The target is the chitin binding peritrophin-A domain-containing protein from Streptomyces noursei.

Target sequence: MSHRARLAALALLTSAAVLPAHPATATTEITTSAAAPCRDQAMWPDGDDAQWFYHCSNAVAYRKLCPAQLHFNAVLDTCDWPENVSYRTRLTAEGATLLESPVAAKSLRARLLTTPDAGDGADPLENARLTFRTTTGETLCVARTNSDGIASCDVAGGISTPAVTLRRGYEVAYAGNNAAQPSQAHGTLER

Starting binder sequence: MSRRERRRRRRRALRLLEEHIHRLRGRIEAMSEEDQEELLEMRKGFARREGLDPEVVDEIARE

Predicted starting complex, target first:
């Protein structure tokens, strides 16, 4: 087998399109938000891995990988050296509904944003894992943020924490990633 | 947005582009042509969104 045959095999990964795909980036993924269409040409960071970002093209969000193991710099909308990409985050938790017959938690909800310097806009972090817990540490749910930075869940049962204790509210936490600092917030739980 | 606020945004964007491009020049030149073009298009997209002529990116790169 020749060197050209092996290069043709790499091109075979793209043969259905006839064009050389971007196999070196290899990992452009299509993400469709269920919420309102994203704003054309908007870009925002991935909450799980700073090498990834989202780019809105024609109302469709595409998950893209920075080349050369670079991290996405949301201030510049470009890929940058990892040592130049480090940022704080802010969680905001919403009031949720406590049901008591049977015990359930409805509309646990939080939003995760970057915390920019003055003059920069905040960006949502999409695909971030948020953990919702009772004040005593019982995990209520784990959910990933959407393109608005929002994660939510309902918990219909299986809650061991008694309702009197649930009335103290809930905690939500984001553990951070390879550029984003962790954050946490407290939300209310009320009848 | 006011006209003064737009001018401040453009000046900030220009400074950020200059610092970024000069810092990354050697590393960008070591990348494949496809990766270089991808980064160029990202920087030009940023310039357009900030109200700059995207060709300023090429001008900064020549400095």
């Amino acid at each position: 087998m020749s060197h050209r045959a092996r290069l043709a095999a790499l091109a075979l990964l793209t043969s259905a399109a006839v064009l050389p795909a971007h196999p070196a980036t290899a990992t452009t993924e299509i993400t469709t938000s269920a919420a309102a269409p994203c704003r054309d040409q908007a870009m925002w960071p991935d909450g799980d891995d700073a090498q990834w970002f989202y780019h809105c093209s024609n109302a469709v969000a595409y998950r893209k990988l920075c080349p050369a193991q670079l991290h996405f710099n949301a201030v510049l909308d470009t890929c940058d050296w990892p040592e130049n990409v480090s940022y704080r985050t802010r969680l905001t938790a919403e009031g949720a509904t406590l049901l008591e017959s049977p015990v359930a938690a409805k509309s646990l909800r939080a939003r995760l944003l970057t915390t920019p310097d003055a003059g920069d806009g905040a960006d949502p972090l999409e695909n971030a894992r948020l953990t919702f817990r009772t004040t005593t540490g019982e995990t209520l749910c784990v959910a990933r943020t959407n393109s608005d930075g929002i994660a939510s869940c309902d918990v219909a049962g299986g809650i061991s924490t008694p309702a009197v204790t649930l009335r103290r509210g809930y905690e939500v936490a984001y553990a951070g990633n390879n550029a984003a600092q962790p954050s946490q917030a407290h939300g209310t739980l009320e009848r | 947005m006011s006209r003064r606020e737009r001018r401040r945004r453009r000046r900030r964007a220009l400074r950020l582009l200059e610092e970024h491009i000069h810092r990354l020049r050697g590393r960008i030149e070591a990348m494949s042509e496809e990766d270089q073009e991808e980064l160029l298009e990202m920087r030009k997209g940023f310039a357009r969104r900030e109200g700059l002529d995207p060709e300023v990116v090429d001008e900064i790169a020549r400095e």

All structures and binding effects described here are computed, and would need to be confirmed by experiment.

## Round 1: L16V and R49T

With L16V and R49T, the binder scores far below the starting design, which remains the reference. Binder V16 still meets target L76, but T49 loses arginine's salt bridge to target D77 and only grazes target R39 and Q41. Binder H20 also loses contact with target D80. The short, neutral threonine probably accounts for part of the cost.

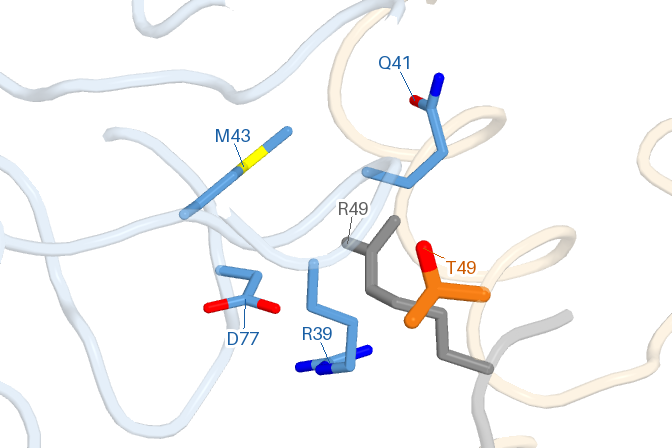
Binder R49T near target R39, Q41, M43 and D77, with the old side chain gray, the new one orange and target residues blue. Only one of the repeated predictions is pictured each time, with dashes for its possible hydrogen bonds; the discussion ignores those that don't recur across predictions.

## Round 2: D35G and F46L

Predicted affinity falls sharply with D35G and F46L, both in the binder's second helix. G35 scarcely reaches target P67, while L46 keeps target L76 but exchanges D77 for T78. The binder shifts, and its H20 leaves L76. Both mutations remove bulk from the interface, and glycine may also loosen the helix.

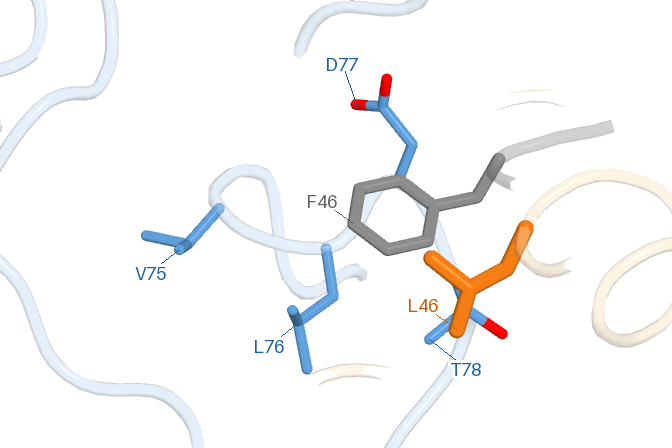
Binder F46L beside target V75, L76, D77 and T78.

## Round 3: R23G and F46V

The R23G and F46V variant is expected to be a much weaker binder. G23 gives up the salt bridge to target D80, and V46 merely brushes target L76, D77 and T78. The binder repositions, bringing its M31 against target A68 and its R49 against target M43, apparently without compensating. As with leucine, a smaller residue may fill the phenylalanine site poorly.

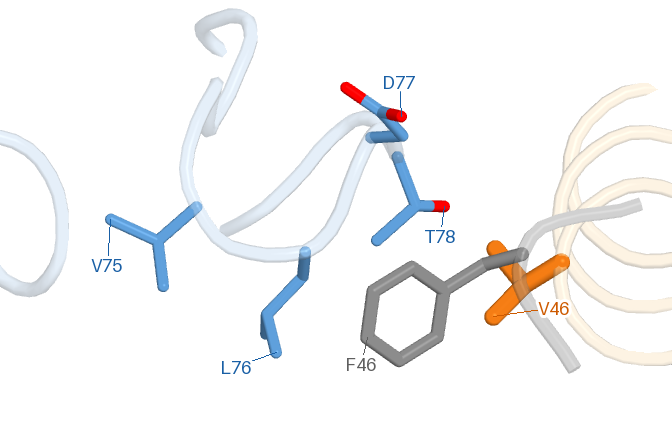
Binder F46V beside target V75, L76, D77 and T78.

## Round 4: R12W and H20N

Combining R12W and H20N in the first helix is predicted to be strongly deleterious. In a shifted pose, binder W12 lies against target V75 in place of arginine's salt bridge to target D120. Binder N20 retains target L76 and hydrogen-bonds to D80, but covers less of the surface that histidine occupied, including T78. Either loss could contribute.

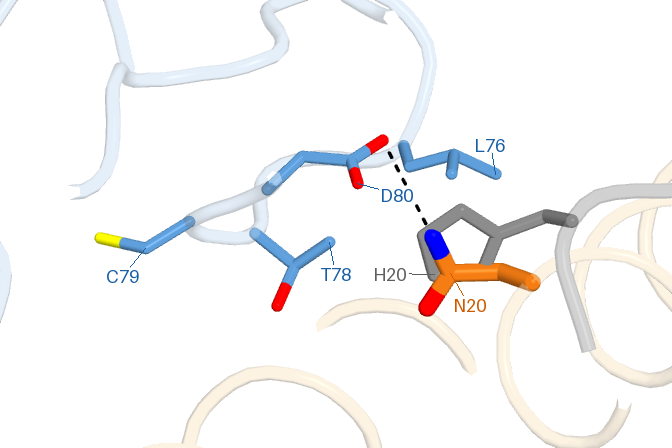
Binder H20N near target L76, T78, C79 and D80.

## Round 5: L24I and L39Q

Predicted binding is greatly reduced by L24I and L39Q. Binder I24 preserves contact with target W81, whereas Q39 hardly engages target P67, L70 and C79, a nonpolar patch better suited to leucine. Binder D35 loses P67 and M42 loses target F53 and F72, although binder R43 gains a hydrogen bond to the C79 backbone. The polar glutamine is the likelier cause.

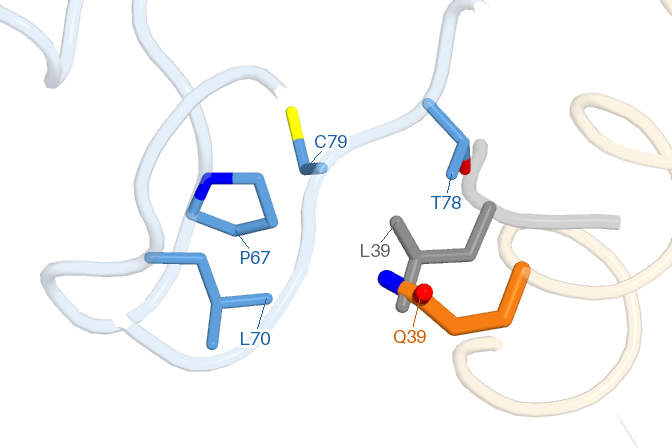
Binder L39Q facing target P67, L70, T78 and C79.

## Round 6: R12T and R49F

The binder carrying R12T and R49F scores below the reference, still the starting design. Its salt bridges to target D120 and D77 disappear and the pose changes. Binder T12 finds no lasting partner, and F49 only skims target R39. Neutral side chains presumably offer these aspartates less than arginine does.

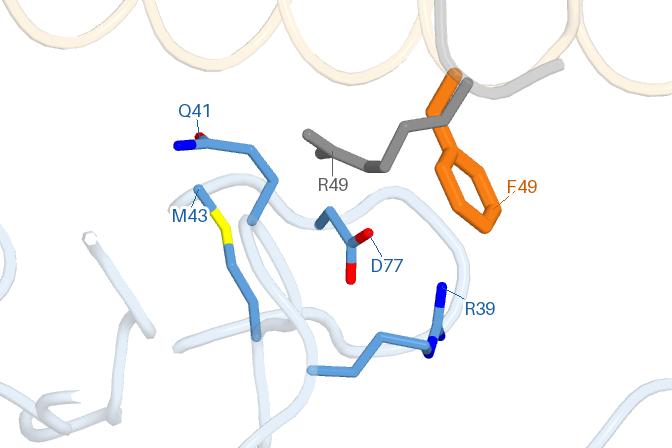
Binder R49F near target R39, Q41, M43 and D77.

## Round 7: L16W and D35L

L16W together with D35L causes a steep fall in predicted affinity. The original binder residues touch target L76 and P67, respectively, but the variant cannot be placed reliably on the target. Tryptophan may be too bulky beside L76, though there are no dependable contacts to test this idea.

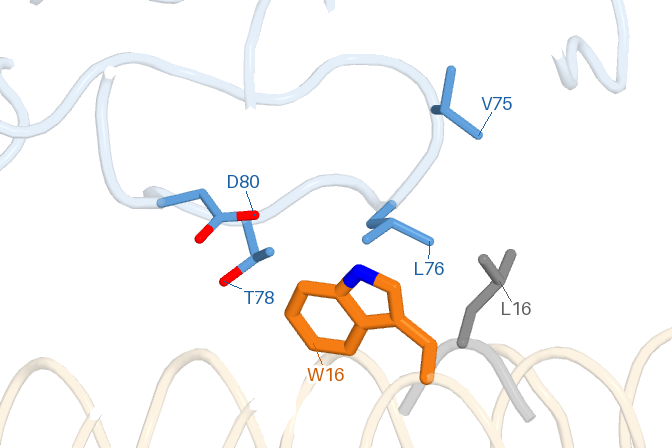
Binder L16W with target V75, L76, T78 and D80.

## Round 8: H20R and L24Y

With H20R and L24Y, predicted binding is improved, and both mutations are carried forward in a new reference. Binder R20 leaves histidine's partners, target L76 and T78, to lie along D80, W81 and N84, forming a salt bridge with D80. Binder Y24 keeps leucine's contact with W81 and adds hydrogen bonds to target E83 and N84. Long side chains with polar tips seem to suit this mixed aromatic and acidic surface.

The pose shifts, bringing binder M31 and D35 onto target A68 and binder L39 onto W81. Binder M42 loses target F72, F46 loses target D77, and R49 loses its salt bridge to D77, which is therefore dispensable in this arrangement.

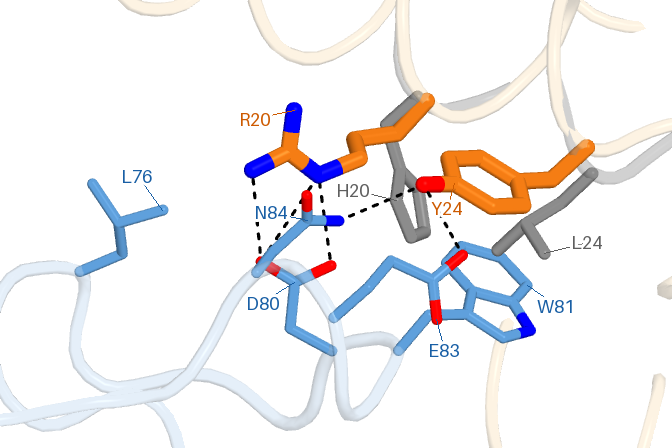
Binder H20R and L24Y near target L76, D80, W81, E83 and N84, with the old binder laid onto the new pose.

## Round 9: D35W and E38D

Against the new reference, D35W and E38D are predicted to be deleterious. Binder W35 still touches target P67 and A68 but lacks the salt bridge that D35 makes with target R6. Binder D38, shorter than glutamate, keeps P67 and loses target R4. Weaker engagement of these arginines may explain the decline.

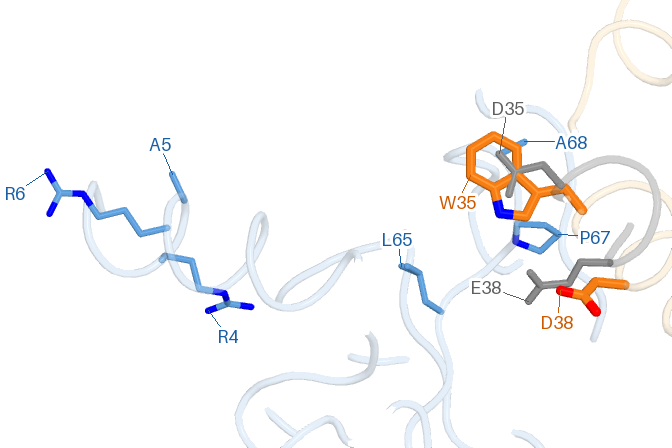
Binder D35W and E38D near target R4, R6, P67 and A68.

## Round 10: R20T and E38D

Predicted affinity falls when R20T accompanies E38D. Binder T20 replaces arginine's salt bridge to target D80 and its broad contact with a backbone hydrogen bond to target W81, while D38 again loses target R4. In the altered pose, binder R43 pairs with D80, but binder L16 and L39 leave target L76 and L70. Supplying the charge from elsewhere appears insufficient.

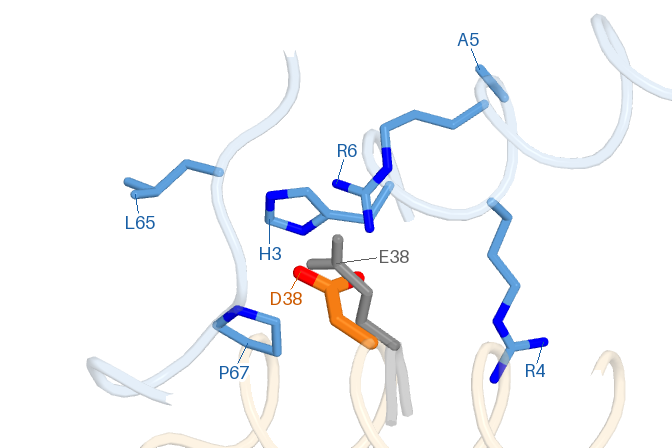
Binder E38D near target R4, R6, L65 and P67.

## Round 11: Y24L and L40F

The Y24L and L40F variant scores far below the reference. Its placement on the target is too uncertain to assign contacts. Leucine cannot make the hydrogen bonds of binder Y24 to target E83 and N84, a plausible cost. Binder L40 has no consistent target contact in the reference, but an effect of phenylalanine there cannot be excluded.

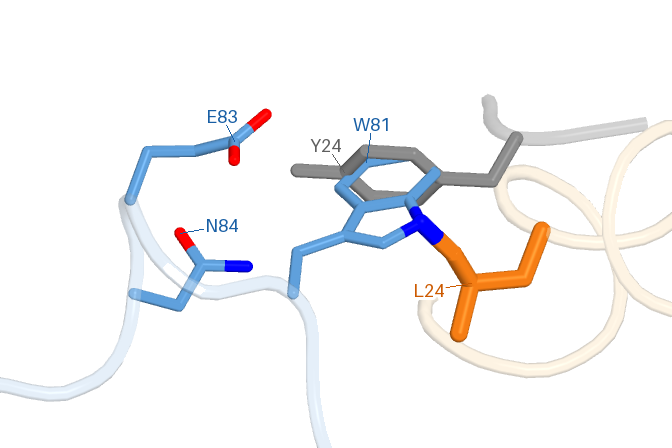
Binder Y24L with target W81, E83 and N84.

## Round 12: R20K and D35Q

A much weaker binder is expected from R20K and D35Q. Binder K20 retains the salt bridge to target D80 but no longer rests on W81 and N84, suggesting that arginine's flat guanidinium group offers more than charge. Binder Q35 keeps target P67 and A68 without the salt bridge to R6. Binder Y24 also loses its hydrogen bond to target E83, and L39 leaves target W81.

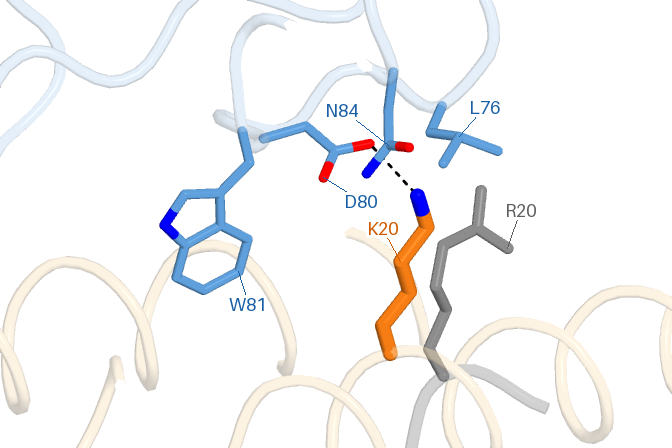
Binder R20K near target L76, D80, W81 and N84.

## Round 13: D35K and E38W

D35K and E38W reduce predicted binding by a large margin. Binder K35 stays on target P67 and A68 but puts a positive charge where aspartate paired with target R6. Binder W38 keeps P67 and trades target R4 for F53 and C79. The pose shifts and binder R20 and L39 both lose target W81, which probably outweighs the added nonpolar contact.

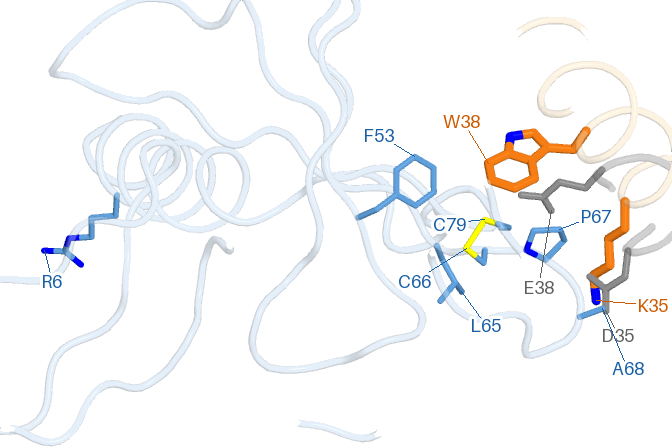
Binder E38W and D35K near target R6, F53, P67, A68 and C79.

## Round 14: L16R and E34M

Predicted affinity drops steeply with L16R and E34M. No trustworthy binding arrangement emerges, so the cause is uncertain. In the reference, binder L16 rests on target L76 and E34 only grazes target R4. Replacing a hydrophobic contact with a charged residue seems the more likely problem.

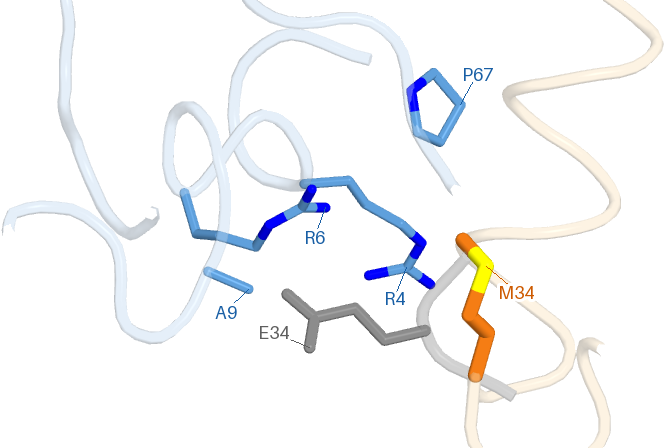
Binder E34M near target R4, R6, A9 and P67, with the variant laid onto the earlier design's pose.

## Round 15: L16K and E38W

The pair L16K and E38W scores below the reference. Binder K16 retains little of leucine's contact with target L76, consistent with a preference for nonpolar residues there. Binder W38 again reaches target F53 and C79 while losing R4. Binder R20 loses target W81, as in round 13, and D35 loses target A68, so the bulky tryptophan may disturb the fit elsewhere.

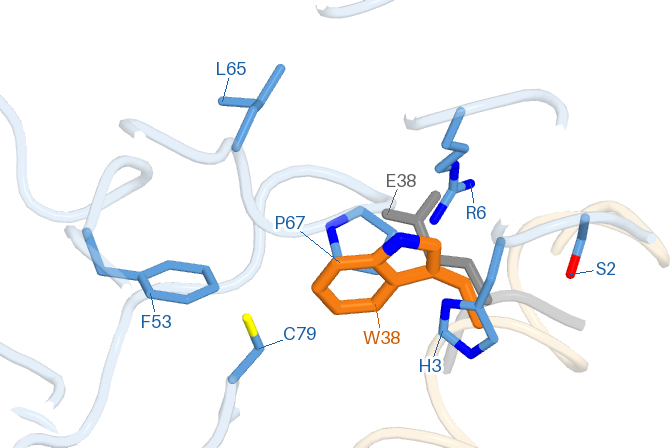
Binder E38W near target R6, F53, L65, P67 and C79.

## Round 16: R27D and R43F

R27D with R43F is predicted to be beneficial, and both enter the reference. Binder D27 gives up arginine's salt bridge to target E83, but stays against target W81 and hydrogen-bonds to it. Binder R43 only brushes target T78, C79 and W81, whereas F43 settles against W81. Binder L39 gains target P67, and M31 loses W81. A polar partner and an aromatic neighbor plausibly complement the indole ring, although their contributions are not separated.

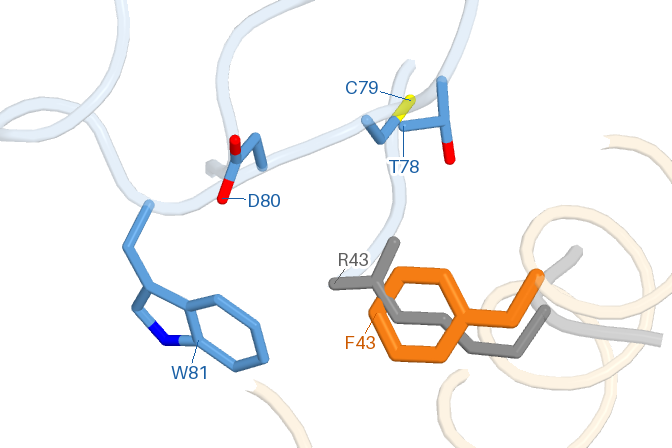
Binder R43F beside target T78, C79, D80 and W81.

## The resulting design

The best design carries H20R, L24Y, R27D and R43F. It scores far above the start, and its interface is predicted with confidence.

Final binder sequence: MSRRERRRRRRRALRLLEERIHRYRGDIEAMSEEDQEELLEMFKGFARREGLDPEVVDEIARE

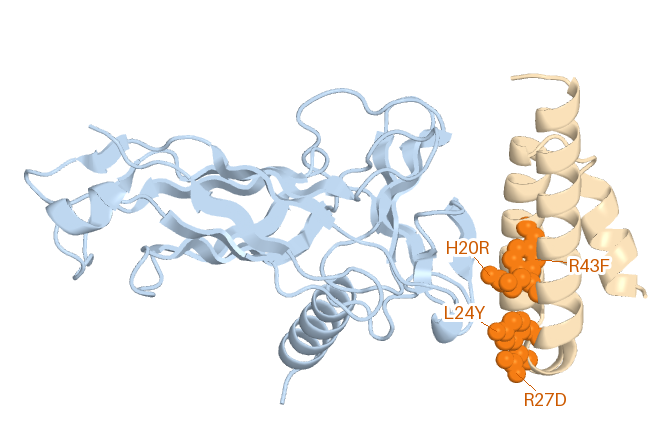
The final complex, with the target pale blue, the binder pale orange and side chains that differ from the start as orange spheres.

Because every round pairs two mutations, preferences at single positions are inferences. The predictions favor a binder that surrounds target W81 with R20, Y24, D27, I28, L39 and F43. This combines hydrophobic contact with matched polar groups: arginine at 20 for target D80, tyrosine at 24 for target E83 and N84, and a hydrogen-bond acceptor at 27 for W81 itself.

Around this center, they favor keeping binder L16 and F46 against target L76, L39 against target P67 and L70, and M42 against target F53, T78 and C79. Binder M31 meets target A68, and R49 hydrogen-bonds to the backbone of target D77. Acidic D35 and E38 are preferred beside target P67, although their contacts with target R6 and R4 are not evident in the final model.

The predictions discourage charged residues at binder position 16, a polar residue at 39, smaller residues at 46, lysine or threonine at 20, and tryptophan at 16, 35 or 38. Added contacts appear to be a poor trade when they pull the binder away from target W81.